User: The target is the bacterial alpha-ketoglutarate-dependent dioxygenase AlkB: MLGRLDLPDADVRLQPAWLTAADAAMAFATLHRAIDWENHPVRLFGREHAAPRLSRWFGDAGTAYRYSGIVREPSPWLPPLAALRERLSAELDVEFNSVLANLYRDGRDAMGWHADDEPELGSDPVIASLSLGATRRFVVKHRDGTPRLAVELPAGSLLVMQGRTQANYRHALPRTARPVRPRINLTFRNVATRR

The starting nanobody, numbered sequentially along its chain, is: QVQLQESGGGLVQPGGSLRLSCAASGLTFPVYYASWYRQAPGKERELVATTNLIFYSTQYADSVKGRFTISRDNAKNTVSLQMNSLKPEDTAVYYCNLRYYGRYKLEDYWGQGTQVTVSS

Modelled complex:
């Protein structure tokens, strides 16, 4: 794991070339085509709006995830996602059992401020975020407002959030007016299994 | 009990061609990378070609680019290296390498090597 970011009371690390450029390009092409992308609405003041991105949830049986009071069953693993899971689990010494795939089609697609702090993730989760396709700006902010940090996430980069990061910080992927090509993000987690 | 067997080496004149094959047996897990390395006398072992068996990308050493082609046959569980326009500088022992990512563990498997000699 290379490059710890300067964020107090957090552990966020970035490895810019976790995949080679060639592997990252092929991974993007493969997954962009293979994933059956869907739009999951977001809720604001009890009203549903189209999310500014497409997504698909994958995971082991029993990793059903609660979102807005609804339990969502994961799709079965696609082989390339399972292979990435095995490599990440070996390298980070974590048994990842799920991945959320997000597609940002252009600069108008985004991810608002949030933390990965759902109860199913437990306390102090290890979150592995692999970026493919276009480089996008990622921002991290302390829940109290400061400090904050921005970092570019190029194709093939791995961002690992661990320690007290989710407890103390929120993160986002802002919109950009700059013309950008599509980006895929793969966020691997260990989700507590039910029964 | 993973075993790798290289074949296809030998003596060839400059400008000639050889095709190396690596047959694997005893595999119980998907392999992530397949690679060919070579080692000339008195030199360090160097990467020649590699392929990602999940995403099918390939990479080559600059010294062999355009002359060598790595390929695979999933049905026969083999990885090959087509070597064209061979030069005396390509003389080396060639090794097949398979890399597997398992639970908490990176595994490398190596063949015993096959000699390639390019001389007049």
């Amino acid at each position: 794991m290379l490059g710890r970011l300067d964020l107090p009371d957090a552990d966020v690390r970035l490895q810019p070339a976790w995949l080679t450029a060639a592997d990252a390009a092929m991974a993007f092409a493969t997954l962009h085509r293979a994933i059956d992308w869907e739009n999951h609405p977001v809720r604001l003041f009890g009203r549903e709006h189209a999310a500014p991105r497409l997504s698909r949830w994958f995971g082991d049986a029993g990793t059903a995830y609660r979102y807005s009071g609804i339990v969502r069953e994961p799709s079965p693993w696609l082989p390339p996602l399972a292979a990435l899971r095995e490599r990440l689990s070996a390298e980070l010494d974590v048994e990842f059992n799920s991945v959320l795939a997000n597609l940002y089609r252009d600069g108008r697609d985004a991810m608002g401020w949030h933390a990965d702090d759902e109860p199913e993730l437990g306390s102090d989760p290890v979150i592995a975020s692999l970026s493919l396709g276009a480089t996008r700006r990622f921002v991290v902010k302390h829940r109290d407002g400061t400090p904050r940090l921005a970092v570019e996430l190029p194709a093939g980069s791995l961002l690992v959030m661990q320690g007290r990061t989710q407890a103390n910080y929120r993160h986002a992927l802002p919109r950009t007016a700059r013309p950008v090509r599509p980006r895929i993000n793969l966020t691997f987690r260990n989700v507590a299994t039910r029964r | 009990q993973v075993q790798l067997q290289e074949s296809g080496g030998g003596l060839v004149q400059p400008g000639g061609s050889l095709r190396l094959s690596c047959a694997a047996s005893g595999l119980t897990f998907p392999v992530y990378y397949a690679s060919w390395y070579r080692q000339a006398p008195g030199k360090e072992r160097e990467l020649v070609a590699t392929t990602n068996l999940i995403f099918y990308s390939t990479q080559y050493a600059d010294s062999v680019k355009g002359r060598f082609t790595i390929s695979r046959d999933n049905a026969k569980n083999t990885v090959s290296l087509q070597m064209n326009s061979l030069k005396p500088e390509d003389t080396a022992v060639y090794y097949c390498n398979l890399r597997y990512y398992g639970r908490y563990k990176l595994e490398d498997y190596w063949g015993q090597g096959t000699q390639v000699t390019v001389s007049s």

Model: All structures and binding changes here are computed predictions, not measurements.

User: What happens with phenylalanine in place of the nanobody's Tyr32 and arginine in place of Tyr104?

Model: This mutant is predicted to improve binding greatly and becomes the current lead. In CDR1, Phe32 keeps the tyrosine's contacts with the target's Ala83 and Arg87 and adds Leu84. In CDR3, Arg104 stays against AlkB's Glu95 and also reaches Ser89. The binder's Tyr33 gains a hydrogen bond to target Arg87. A less polar ring and a positive charge near acidic residues may both help, but their effects cannot be separated.

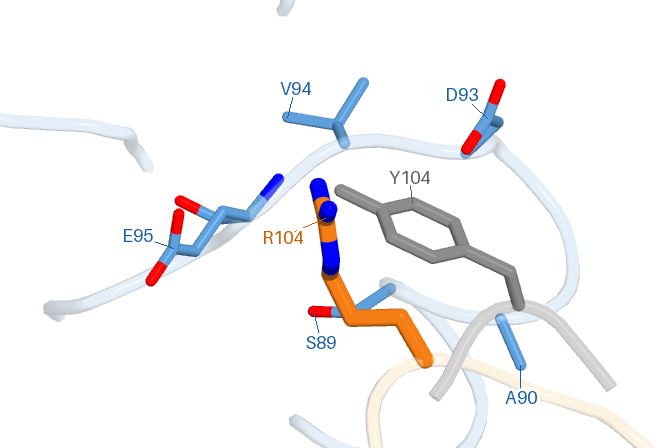
Arginine (orange) in place of Tyr104 (gray), with target residues including Ser89, Asp93 and Glu95 in blue. Here and below, any dashes link polar atoms that lie close in one sampled model; the text goes by what most predictions agree on, which may be fewer bonds.

User: What about tyrosine in place of Ser57 in CDR2?

Model: A much weaker binder is expected. The serine sits against the target's Ala22 and hydrogen-bonds to Asp23. The mutant cannot be placed reliably on AlkB, so crowding by the large ring is only an inference.

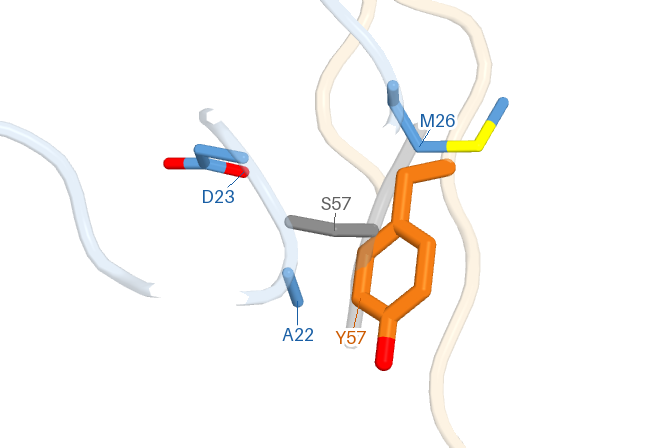
Tyrosine in place of Ser57, with target Ala22, Asp23 and Met26.

User: And phenylalanine in place of Tyr33 in CDR1?

Model: That is predicted to impair binding. Tyr33 hydrogen-bonds to the target's Asp23 and Arg87, while phenylalanine, lacking the hydroxyl, only grazes them. Those bonds seem to outweigh a new contact between the binder's Tyr101 and target Ala90.

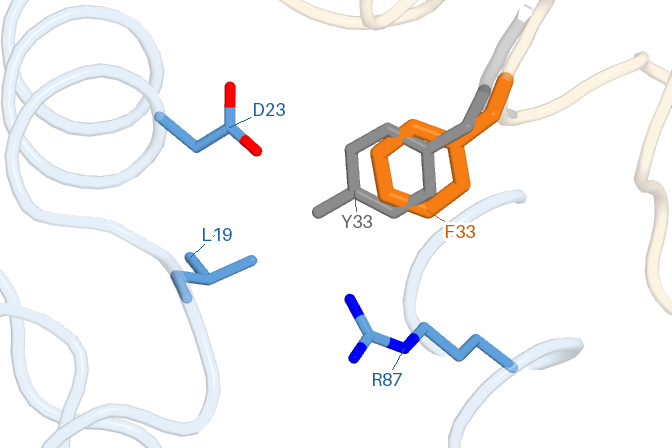
Phenylalanine in place of Tyr33, with target Leu19, Asp23 and Arg87.

User: How does the binder fare with valine in place of Ile54, glycine in place of Tyr56 and phenylalanine in place of Gly102?

Model: It is expected to be a stronger binder, and all three replacements carry forward. In CDR2, Val54 rests on the target's Pro80 and Ala83 as isoleucine does, and position 56 has no lasting contact either way. Position 102 in CDR3 still just brushes target Glu86. The binder's Tyr101 gains packing on AlkB's Ala90, while its Ser57 loses packing on AlkB's Asp23. These shifts do not clearly explain the gain.

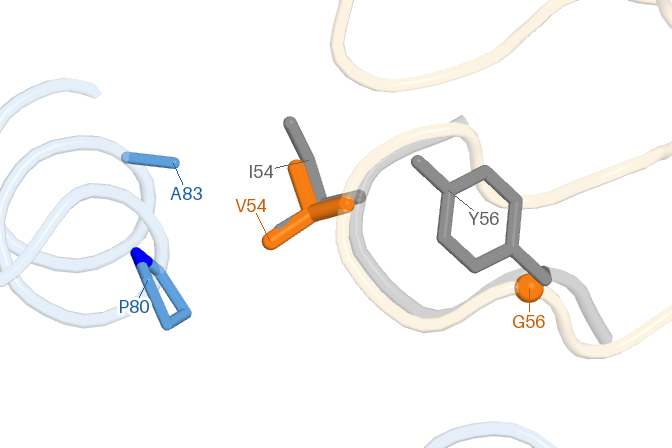
Valine in place of Ile54 and glycine in place of Tyr56, with target Pro80 and Ala83.

User: What does valine in place of Pro30 in CDR1 do?

Model: It is predicted to impair binding sharply. Valine reaches the target's Ala83, where proline has no steady contact, but the binder's Tyr33 loses its bond to target Arg87, and Arg104 leaves target Val94. Proline's rigidity may hold CDR1 in a useful shape.

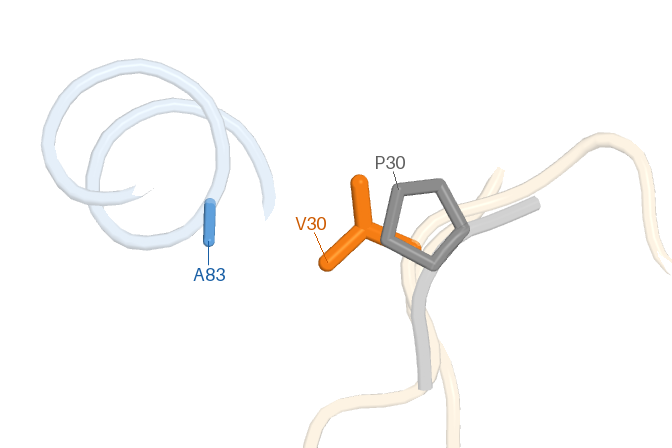
Valine in place of Pro30, with target Ala83.

User: And isoleucine in place of Leu106 in CDR3?

Model: This replacement is predicted to improve binding and joins the current lead. Leucine skims the target's Ala90, and isoleucine skims Glu91 as well. The binder's Arg104 now also lies against target Asp93, so the benefit may be indirect, through the loop's shape.

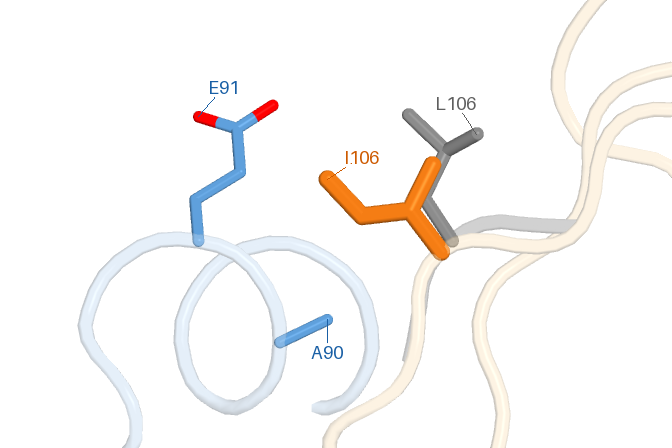
Isoleucine in place of Leu106, with target Ala90 and Glu91.

User: What about histidine in place of Ser57 and asparagine in place of Gln59, both in CDR2?

Model: The mutant is expected to be a far weaker binder. His57 keeps the target's Ala22 but loses serine's contact with Met26 and hydrogen bond to Asp23. Asn59 gives up a faint contact with target Thr20. As with tyrosine, position 57 may lack room for a ring, though Asn59 could contribute.

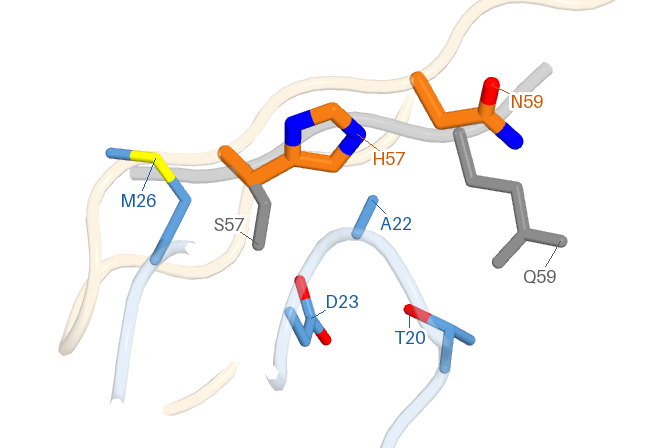
Histidine in place of Ser57 and asparagine in place of Gln59, with target Thr20, Ala22, Asp23 and Met26.

User: How about leucine in place of Arg103 in CDR3?

Model: Predicted binding is essentially unchanged, and the current lead keeps arginine. Either residue only brushes the target's Glu86, suggesting that this charge adds little.

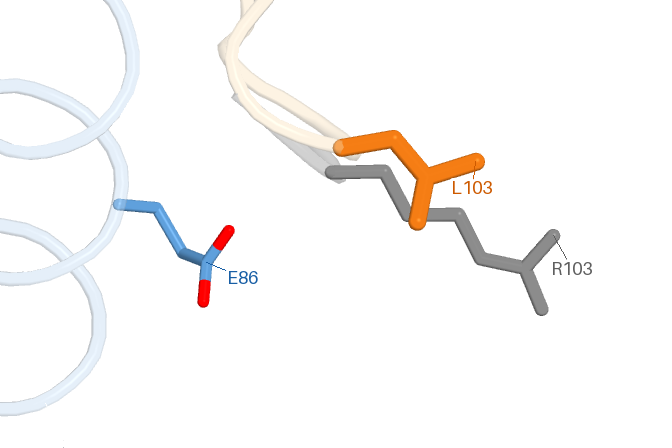
Leucine in place of Arg103, with target Glu86.

User: And glutamate in place of the binder's Tyr33?

Model: That is predicted to impair binding severely. The hydrogen bonds to the target's Asp23 and Arg87 disappear, and glutamate finds no stable partner. The binder's Phe55 and Ser57 also lose target Thr30 and Met26, respectively. Glutamate probably lacks tyrosine's reach and may be repelled by Asp23.

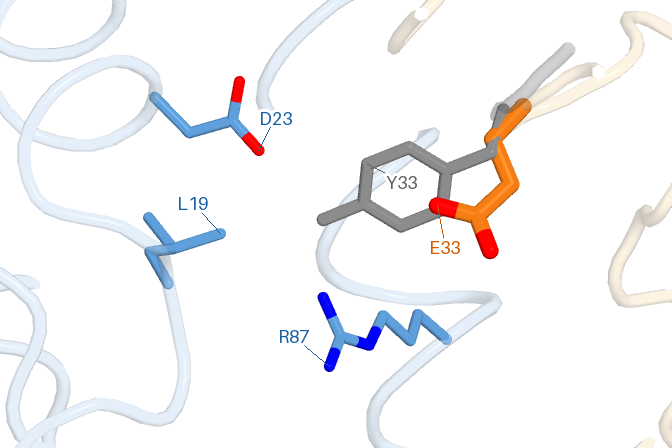
Glutamate in place of Tyr33, with target Leu19, Asp23 and Arg87.

User: What if the binder has tryptophan in place of Phe32, arginine in place of Phe102 and tyrosine in place of Arg104?

Model: A weaker binder is expected. Trp32 adds contacts with the target's Leu19 and Leu84 and a hydrogen bond to the Ala83 backbone, while Arg102 loses a light touch on Glu86. Tyr104 keeps only target Glu95, giving up arginine's packing on Ser89, Asp93 and Val94, and its salt bridge and backbone hydrogen bond with Asp93. That loss plausibly outweighs anything tryptophan offers, but no replacement is isolated here.

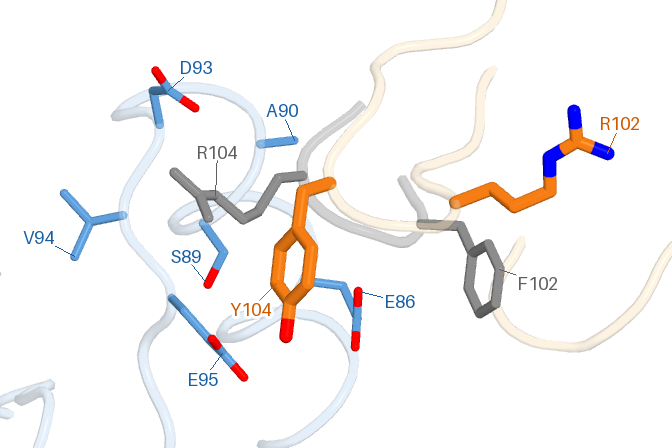
Tyrosine in place of Arg104 and arginine in place of Phe102, with target Glu86, Ser89, Asp93 and Glu95.

User: And leucine in place of the binder's Phe32, valine in place of Tyr101 and leucine in place of Arg104?

Model: Together they are predicted to impair binding greatly. Leu32 loses the target's Ala83, Val101 loses its Arg87 and Ala90, and Leu104 loses its Asp93 and Val94. The binder's Tyr33 no longer bonds to target Arg87, although Ile106 settles against target Glu91. The smaller side chains probably cover the helix poorly, and leucine cannot form a salt bridge.

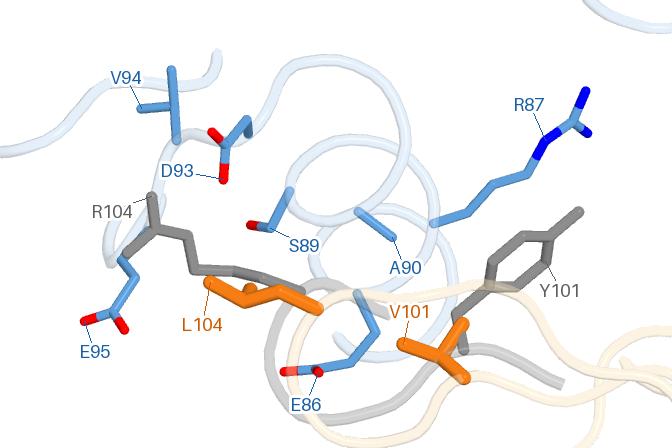
Leucine in place of Arg104 and valine in place of Tyr101, with target Glu86, Arg87, Ala90 and Asp93.

User: In CDR2, what about threonine in place of Val54, methionine in place of Phe55 and isoleucine in place of Ser57?

Model: This is expected to be a much weaker binder, with no dependable bound arrangement. In the current lead, Val54 and Phe55 cover a largely nonpolar target patch of Met26, Ala27, Thr30, Pro80, Ala83 and Leu84. Added polarity, the missing ring and loss of serine's bond to target Asp23 could each be responsible.

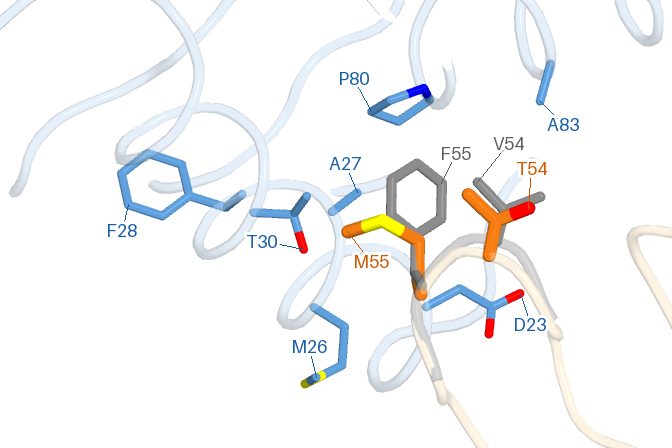
Methionine in place of Phe55 and threonine in place of Val54, overlaid on the current lead's pose, with target Met26, Ala27, Pro80 and Ala83.

User: What comes of tyrosine in place of the binder's Phe32, leucine in place of Asn52 and phenylalanine in place of Ile106?

Model: The combination is predicted to impair binding heavily, and its placement is too uncertain to give contacts. In the current lead, Phe32 lies on the target's Ala83 and Arg87, Ile106 is peripheral, and Asn52 in CDR2 hydrogen-bonds to target Asp23. Leucine's side chain cannot make that bond, which is one possible cause.

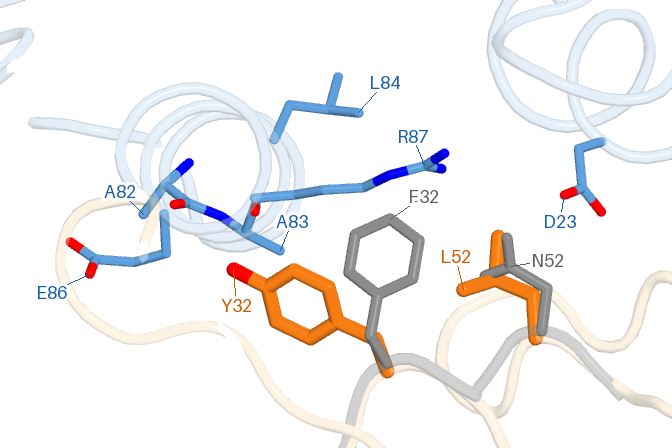
Tyrosine in place of Phe32 and leucine in place of Asn52, overlaid on the current lead's pose, with target Asp23, Ala83 and Arg87.

User: How about arginine in place of Lys105 and valine in place of Ile106 in CDR3?

Model: Binding is expected to stay about the same, so neither is kept. Both positions graze the target's Ala90 before and after, and valine gives up only a marginal contact with Glu91.

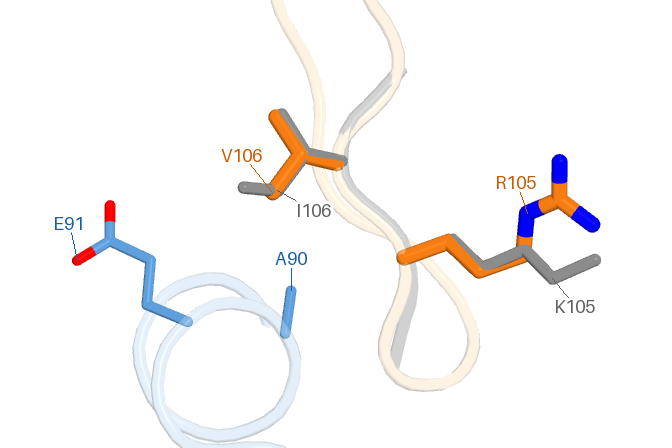
Valine in place of Ile106 and arginine in place of Lys105, with target Ala90 and Glu91.

User: And aspartate in place of the binder's Tyr33, with tyrosine in place of Phe55?

Model: A far weaker binder is expected, and no trustworthy pose emerges. Aspartate would put a negative charge where Tyr33 bonds to the target's Asp23, and Tyr55 would bring a hydroxyl into the nonpolar patch that Phe55 covers. Either could be costly.

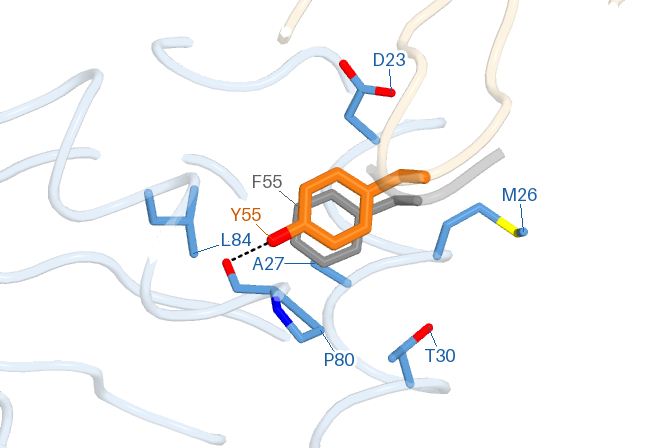
Tyrosine in place of Phe55, with target Met26, Ala27, Thr30, Pro80 and Leu84.

User: What does arginine in place of the binder's Lys105 do alone?

Model: It leaves predicted binding much as it is, and lysine stays. Both positive side chains make only glancing contact with the target's Ala90.

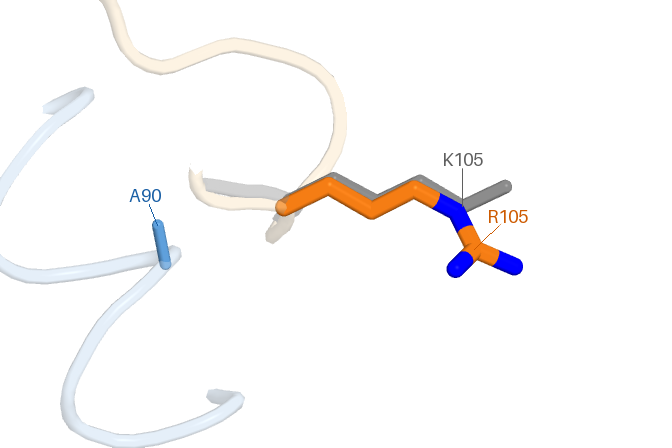
Arginine in place of Lys105, with target Ala90.

User: Which design is best overall?

Model: The current lead, carrying Phe32, Val54, Gly56, Phe102, Arg104 and Ile106, is expected to be a far stronger binder than the starting nanobody, with a confidently predicted interface. Its sequence is: QVQLQESGGGLVQPGGSLRLSCAASGLTFPVFYASWYRQAPGKERELVATTNLVFGSTQYADSVKGRFTISRDNAKNTVSLQMNSLKPEDTAVYYCNLRYYFRRKIEDYWGQGTQVTVSS

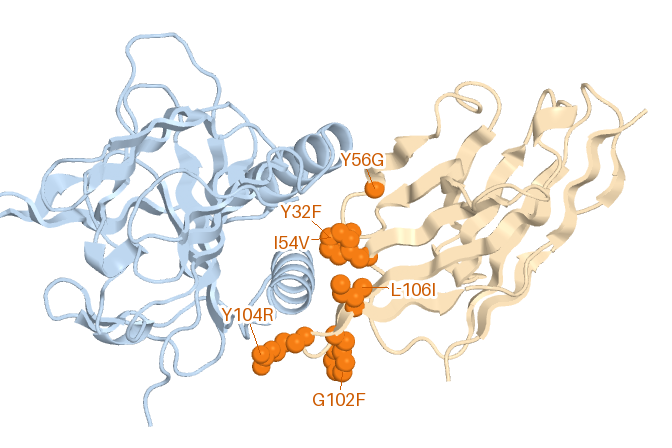
The final complex, with the target pale blue, the binder pale orange and side chains that differ from the start as orange spheres.

User: What does this target want from a binder?

Model: The predictions favor neutral hydrogen-bond donors around AlkB's Asp23: the binder's Asn52, a small Ser57, and Tyr33, which also bonds to target Arg87. They favor nonpolar side chains, the binder's Phe32, Val54 and Phe55, on the helical patch around target Met26, Pro80 and Ala83. In CDR3, they favor an aromatic Tyr101 across target Glu86, Arg87 and Ala90, and a long, positive Arg104 at target Asp93. Of these preferences, only those at 33 and 57 rest on single replacements.

The binder's positions 103 and 105 look more tolerant. The predictions argue against removing Tyr33's hydroxyl, putting an acid at 33, adding bulk at 57, or trading Pro30 for valine, even though that creates a new contact.